The target is a VapC family toxin from a type II toxin-antitoxin system of Bacteroidota. The site addressed here combines a helical surface with adjoining loops, and the binder is a 113-residue nanobody.

Target sequence: MILLDTNILIEIIRKNGEIIRKCDDLGTSNLAISSITRYEFLLGSRDKKSFTDNLRFVGKFQTIPINEEIDMVFSHLCEKYALSHRPSIPDILIAATVLHHAYLLYTLNTRDFRFIPDIQFVI

Starting nanobody: QVQLQESGGGLVQPGGSLRLSCAASGTSIGIYITGWYRQAPGKERELVASIFSDGSTIYAESVEGRFTISRDNVKNTLYLQMNSLKPEDTAMYYCRDYKPNSWGQGTQVTVSS

Predicted starting complex, target first:
Amino acid sequence: MILLDTNILIEIIRKNGEIIRKCDDLGTSNLAISSITRYEFLLGSRDKKSFTDNLRFVGKFQTIPINEEIDMVFSHLCEKYALSHRPSIPDILIAATVLHHAYLLYTLNTRDFRFIPDIQFVI
Amino acid sequence: QVQLQESGGGLVQPGGSLRLSCAASGTSIGIYITGWYRQAPGKERELVASIFSDGSTIYAESVEGRFTISRDNVKNTLYLQMNSLKPEDTAMYYCRDYKPNSWGQGTQVTVSS
């Protein structure tokens, strides 16, 4: 299972051929998004038409909910890295999700996650 | 091939202690996140404790202060020290290696008078 970051979703909407081809090669049934990524993407909508279109788009991916065990990982990472790296809440929730489920992370910004141990990236 | 074999389970009285071991082969316990899970009859499997490659640890709230996860990289073994055991701790205990995502067959812990 591969978890997509918001920046990957944005590039798909922008019709980035390289990103789209890579998603196709990975297999669309293997692609998922966090609940946080789903709504971070939707909240970027400009109007009701784009929201409706974006809702249809994110509906193509399996949505991975936050659960109690993901919250445990999230809390640990926040406490450990809050001051040293000042990470964003969405990024730490994504990290906790991939760590808990042993997923791969597909993102354009791997450097934003490198300080967290044990994350596996799509290359 | 990754193989994980748990041991150290058994019957113990409330307030007692057990030490679980998970011997690994085909992988190295210290290079990636590993952990202990448990499953009681009729319940879903739940996380008990995890240890990251950097040695940091996470515990379920129900076991924090009573259980300690550790590893011995020379023996390639993951441990769970369980103190102050309660009847609610009765379950099958599994070790997990997250890379590859592998599970042991489990060891039974029963806390009963």

Every structure and binding verdict here comes from computation rather than experiment. Residues are numbered sequentially along each chain, not by an antibody scheme.

At the outset, the nanobody's CDR1 meets the target loop carrying Asp118 and Gln120. CDR2 reaches from that loop across target Leu99 to the helical stretch between Met72 and Lys80, while CDR3 lies against target His100 and Ala102. Each mutant is compared with the baseline, the best design so far.

## Mutant 1: I33Y

I33Y, in CDR1, is predicted to be favorable for binding and becomes the baseline. Like isoleucine, tyrosine rests against target Asp118 and hydrogen-bonds to it through the backbone. The larger side chain also reaches target Leu99, and binder Phe52 gains contact with target Leu77, suggesting fuller hydrophobic packing.

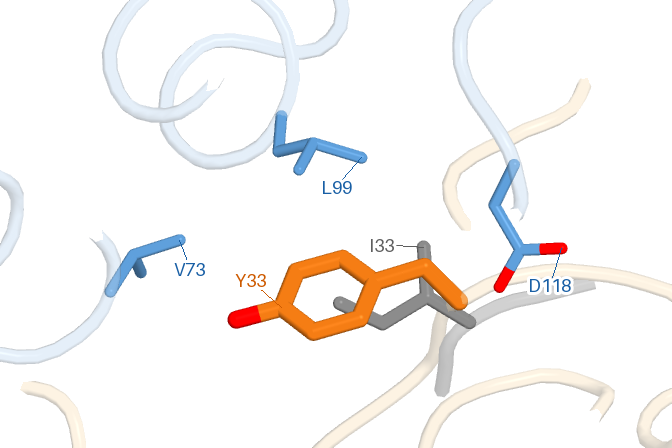
I33Y near Val73, Leu99 and Asp118, with the old side chain gray, the new one orange and target residues blue. Each close-up shows one of several predicted models, with close polar atoms joined by dashes; only those that persist from model to model count as bonds in the text.

## Mutant 2: F52S and T57L

All told, this CDR2 double mutant is predicted to bind far more weakly, and it cannot be placed reliably. Phe52 had covered target His76, Leu77, Leu99 and Pro117, whereas Thr57 only grazed His76. Losing the ring is the likelier cause, though neither mutation is isolated.

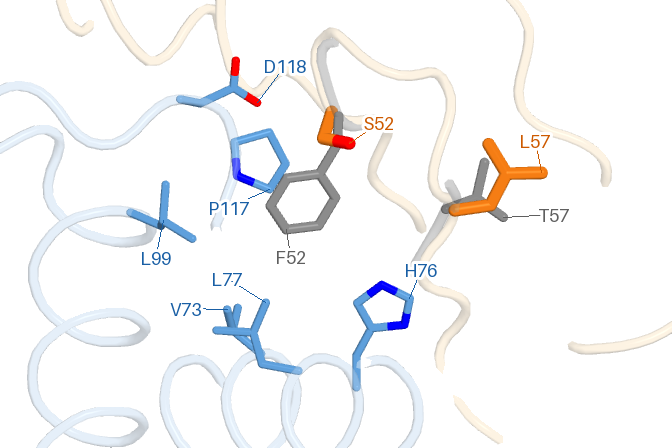
F52S and T57L near target His76, Leu77, Leu99 and Pro117.

## Mutant 3: S53R

Under S53R, in CDR2, computed affinity moves sharply downward. Arginine keeps the backbone hydrogen bond to target Asp118 and touches Pro117, but serine's side-chain bond to Asp118 disappears. Binder Phe52 also parts from target Leu99 and Pro117, perhaps crowded by its new neighbor.

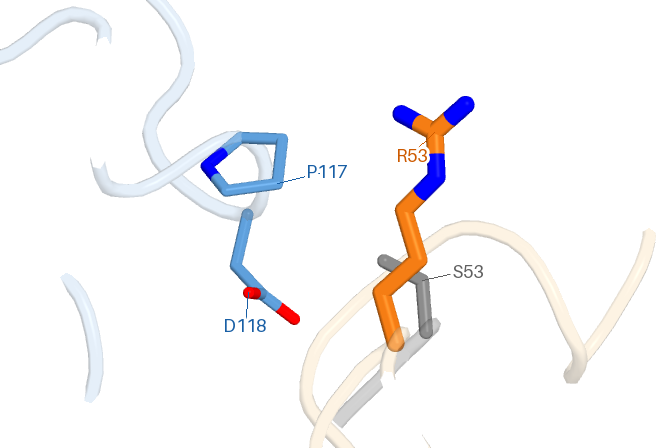
S53R beside target Pro117 and Asp118.

## Mutant 4: F52L

For the F52L mutant, predicted binding deteriorates severely, and no dependable pose emerges. Leucine is hydrophobic too, so the target patch around Leu99 and Pro117 seems to require the breadth and shape of the phenyl ring.

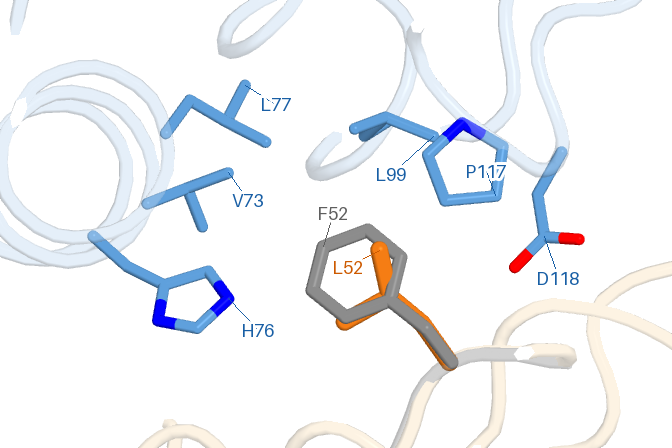
F52L among target His76, Leu77, Leu99 and Pro117.

## Mutant 5: Y33F

After Y33F, the nanobody is expected to bind far more loosely. Phenylalanine retains the packing against target Leu99 and Asp118, along with the backbone hydrogen bond. The hydroxyl appears important, but the contacts do not reveal why.

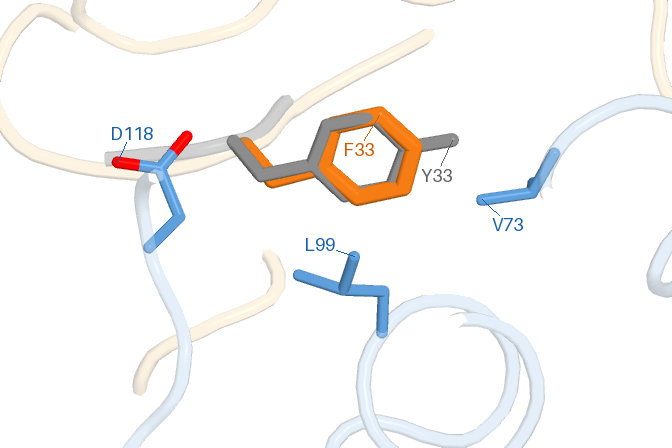
Y33F near target Val73, Leu99 and Asp118.

## Mutant 6: R96T

R96T, in CDR3, is modelled as highly unfavorable for binding. Arginine donates a hydrogen bond to the backbone of target His100; threonine, presumably too short, makes no lasting contact. Nearby, binder Tyr98 lets go of target Leu99, and binder Lys99 of target Gln120.

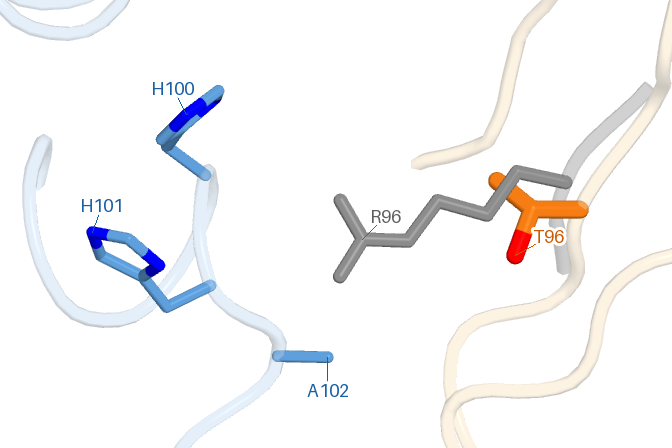
R96T facing target His100, His101 and Ala102.

## Mutant 7: Y32F

All told, the Y32F mutant is predicted to bind more strongly, and it becomes the baseline. In the previous baseline, this CDR1 ring lies against target Asp118 alone; without its hydroxyl it also meets Gln120. A closer fit to that loop may outweigh the contact lost between binder Phe52 and target Leu77.

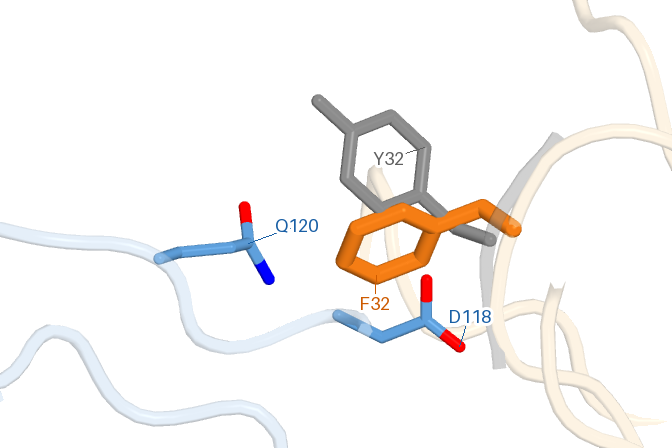
Y32F beside target Asp118 and Gln120.

## Mutant 8: I31S and S56D

Under I31S and S56D, predicted affinity moves upward, and both are carried forward. Position 31, in CDR1, only brushes target Asp118 before and after. In CDR2, serine's hydrogen bond to target Lys80 gives way to a salt bridge and packing, plus a hydrogen bond to target His76. Charge pairing is a tempting explanation, but this mutant cannot separate the two mutations.

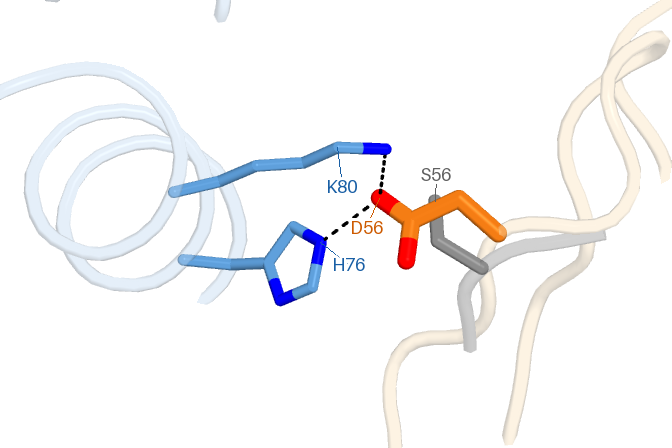
S56D beside target His76 and Lys80.

## Mutant 9: Y59N

For the Y59N mutant, computed binding persists essentially unchanged, and the baseline keeps tyrosine. Either side chain merely skims target Met72, consistent with a peripheral CDR2 position.

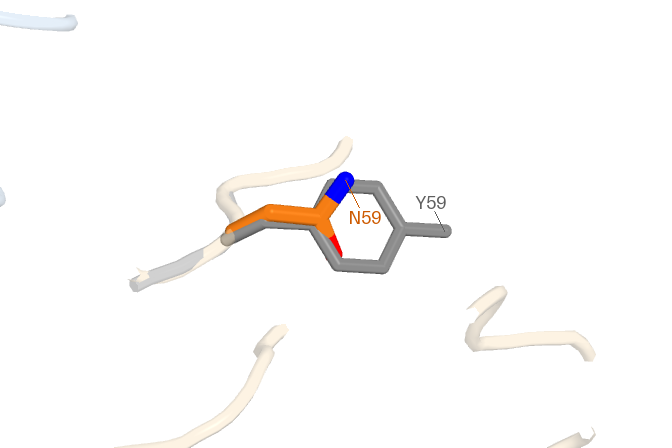
Y59N, with no target residue close enough to draw.

## Mutant 10: R96L

After R96L, the nanobody is predicted to bind much more loosely. Leucine's side chain cannot hydrogen-bond to the target His100 backbone and finds no stable substitute contact. Binder Phe52, Lys99 and Asn101 also lose packing against target Asp118, Gln120 and Ala102, respectively.

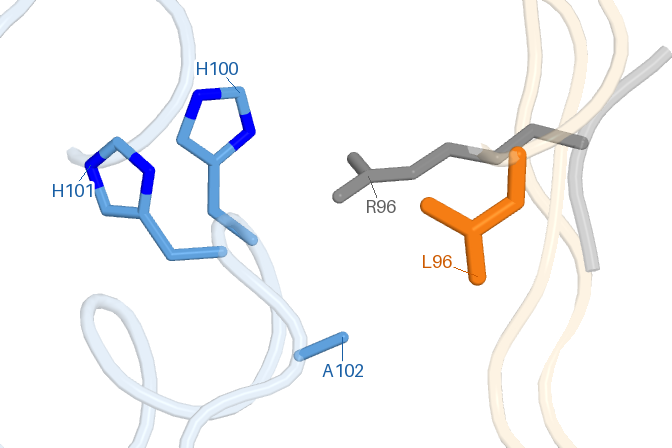
R96L facing target His100, His101 and Ala102.

## Mutant 11: R96S

R96S is computed to be strongly unfavorable for binding. The bond to target His100 again vanishes, and binder Phe32 leaves target Asp118 and Gln120. Serine can donate a hydrogen bond, so arginine's reach or charge is probably what is missing.

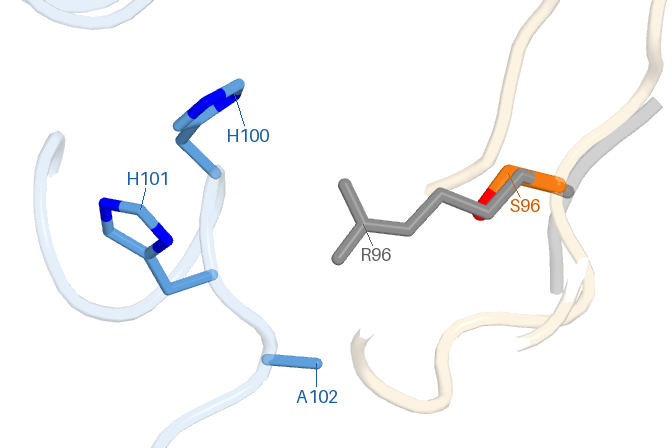
R96S facing target His100, His101 and Ala102.

## Mutant 12: F52W and D56N

All told, this mutant is expected to bind far more weakly. Tryptophan keeps phenylalanine's partners and adds target Leu77, but the pose shifts, and asparagine loses aspartate's links to target His76 and Lys80. The larger ring may displace the nanobody, although the two effects are entangled.

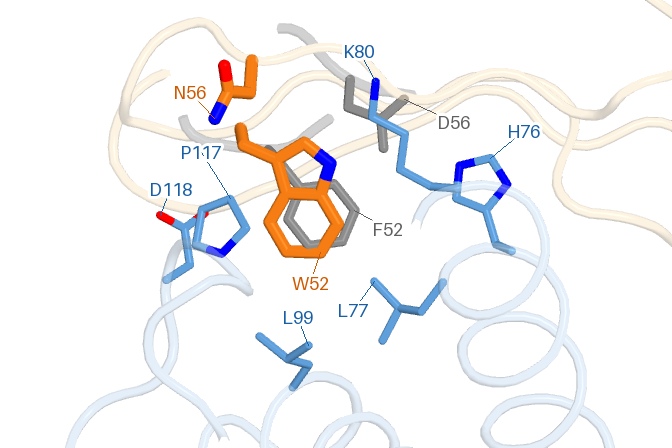
F52W and D56N near target His76, Leu77, Lys80, Leu99 and Pro117.

## Mutant 13: F52N and D56Q

Under F52N and D56Q, modelled affinity falls steeply, leaving the pose uncertain. A small polar amide replaces the ring that covered target Leu99 and Pro117, and the charge that paired with target Lys80 is removed. Either could contribute, though the result echoes earlier replacements of Phe52.

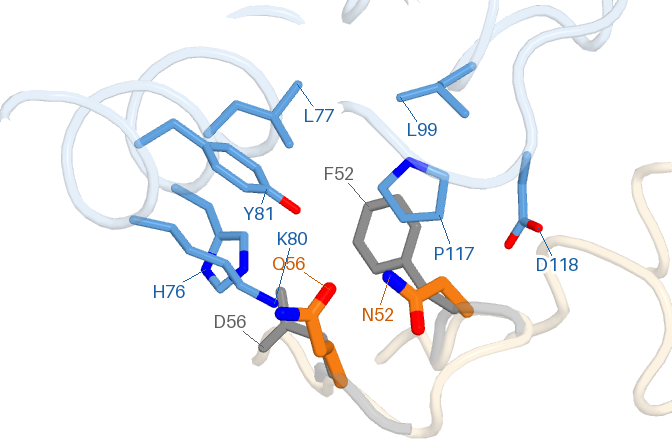
F52N and D56Q laid onto the baseline pose, near target His76, Lys80, Leu99 and Pro117.

## Mutant 14: F32Y and Y33P

For this CDR1 double mutant, predicted binding deteriorates greatly. Tyr32 keeps target Gln120 but loses Asp118. Pro33 still touches target Asp118, yet forfeits the backbone hydrogen bond to it and the contact with Leu99. Proline, lacking a backbone NH, seems poorly suited to facing a carboxylate.

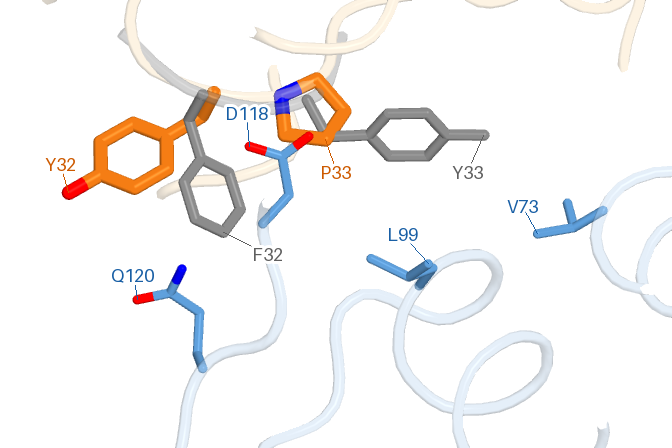
F32Y and Y33P near target Leu99, Asp118 and Gln120.

## Mutant 15: D56F and K99E

After D56F and K99E, the nanobody is computed to bind far more loosely. Phe56 leans on target His76 but gives up the hydrogen bond there and the salt bridge to Lys80. In CDR3, Glu99 loses lysine's contact with target Gln120, and binder Phe32 also leaves that loop. Added bulk, reversed charge or both could be responsible.

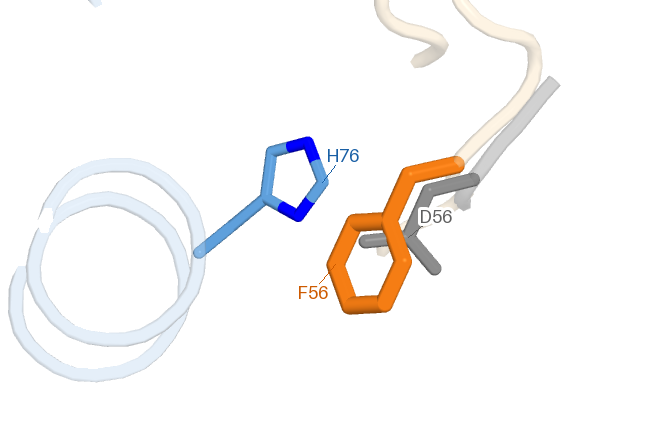
D56F beside target His76, with the old binder laid onto the new pose.

## Mutant 16: S31G

S31G is predicted to be roughly neutral for binding, and serine stays. Its marginal contact with target Asp118 disappears, apparently at little cost.

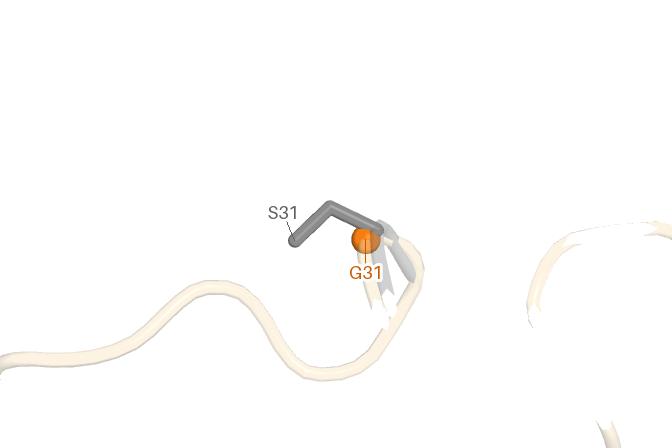
S31G, with no target residue near enough to show.

## Mutant 17: Y33P

All told, the Y33P mutant is modelled as binding much more weakly, so proline is damaging even without F32Y. Packing against target Leu99 and the backbone bond to Asp118 are lost again. Framework Tyr37 also releases target His100, suggesting a disturbance beyond CDR1.

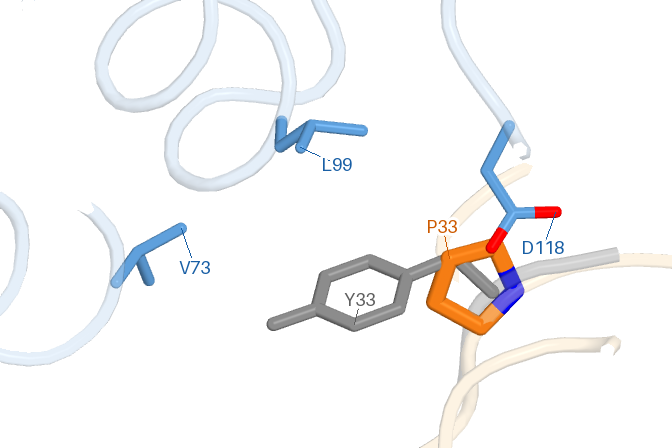
Y33P near target Val73, Leu99 and Asp118.

## Mutant 18: S53G and I58F

Under S53G and I58F, both in CDR2, predicted affinity drops sharply, with no trustworthy pose. Glycine removes the hydroxyl that bonded to target Asp118, while phenylalanine may overfill isoleucine's seat on target Met72, Val73 and His76. Their shares of the loss are unknown.

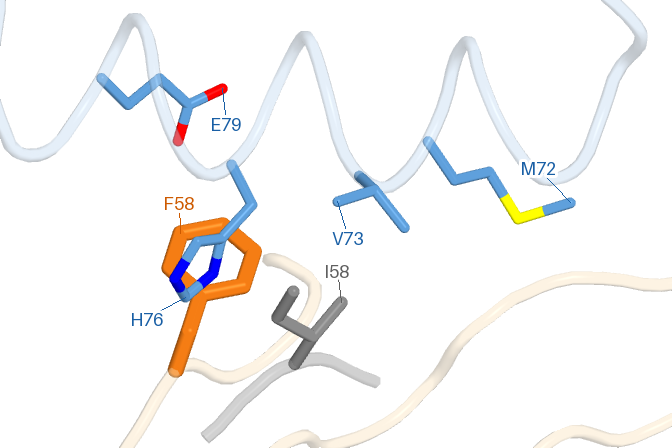
I58F near target Met72, Val73, His76 and Glu79.

## Mutant 19: D56S

For the D56S mutant, expected binding stays about the same, and the baseline keeps aspartate. Serine hydrogen-bonds to target Lys80, without the salt bridge or the bond to His76. Those interactions therefore seem to add little. The gain in mutant 8 may owe more to I31S, though the contacts offer no clear reason.

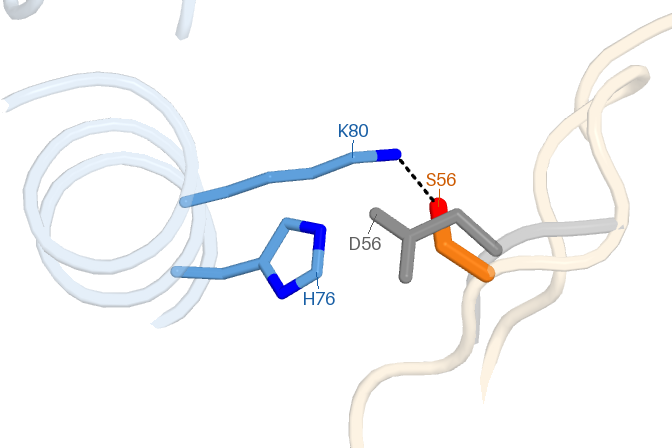
D56S beside target His76 and Lys80.

## The resulting design

The best design is mutant 8, which carries I31S, Y32F, I33Y and S56D. It is predicted to bind far better than the starting nanobody, with a confidently modelled interface.

Final nanobody: QVQLQESGGGLVQPGGSLRLSCAASGTSIGSFYTGWYRQAPGKERELVASIFSDGDTIYAESVEGRFTISRDNVKNTLYLQMNSLKPEDTAMYYCRDYKPNSWGQGTQVTVSS

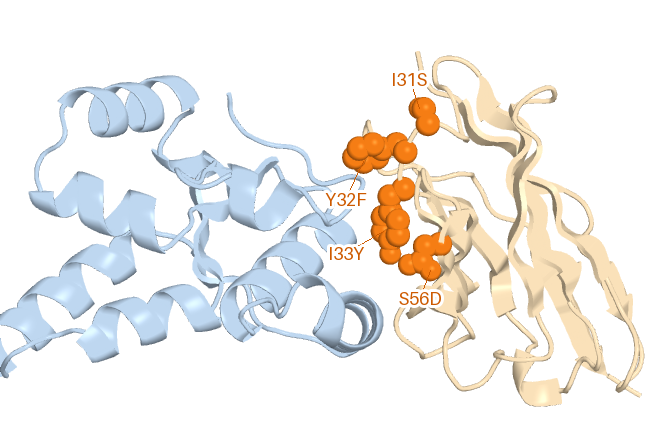
The whole final complex, with the target pale blue, the binder pale orange and side chains that differ from the start as orange spheres.

The predictions favor a binder that surrounds target Leu99, Pro117 and Asp118 with particular aromatic rings: phenylalanine at 32, tyrosine at 33 and phenylalanine at 52. Similar side chains are not interchangeable, since the hydroxyl is preferred at 33 and better omitted at 32. They also favor well-placed hydrogen bonds, from binder Ser53 and the backbone at 33 to target Asp118, and from the long Arg96 to the backbone of target His100.

Along the target helix, binder Ile58 supplies hydrophobic packing and Asp54 pairs with target Lys80, although neither is tested alone. Binder position 56 accepts aspartate or serine, 31 serine or glycine, and 59 tyrosine or asparagine. The changes to avoid, by these predictions, are proline at 33, bulky arginine at 53, shorter uncharged residues at 96 and loss of the phenyl ring at 52.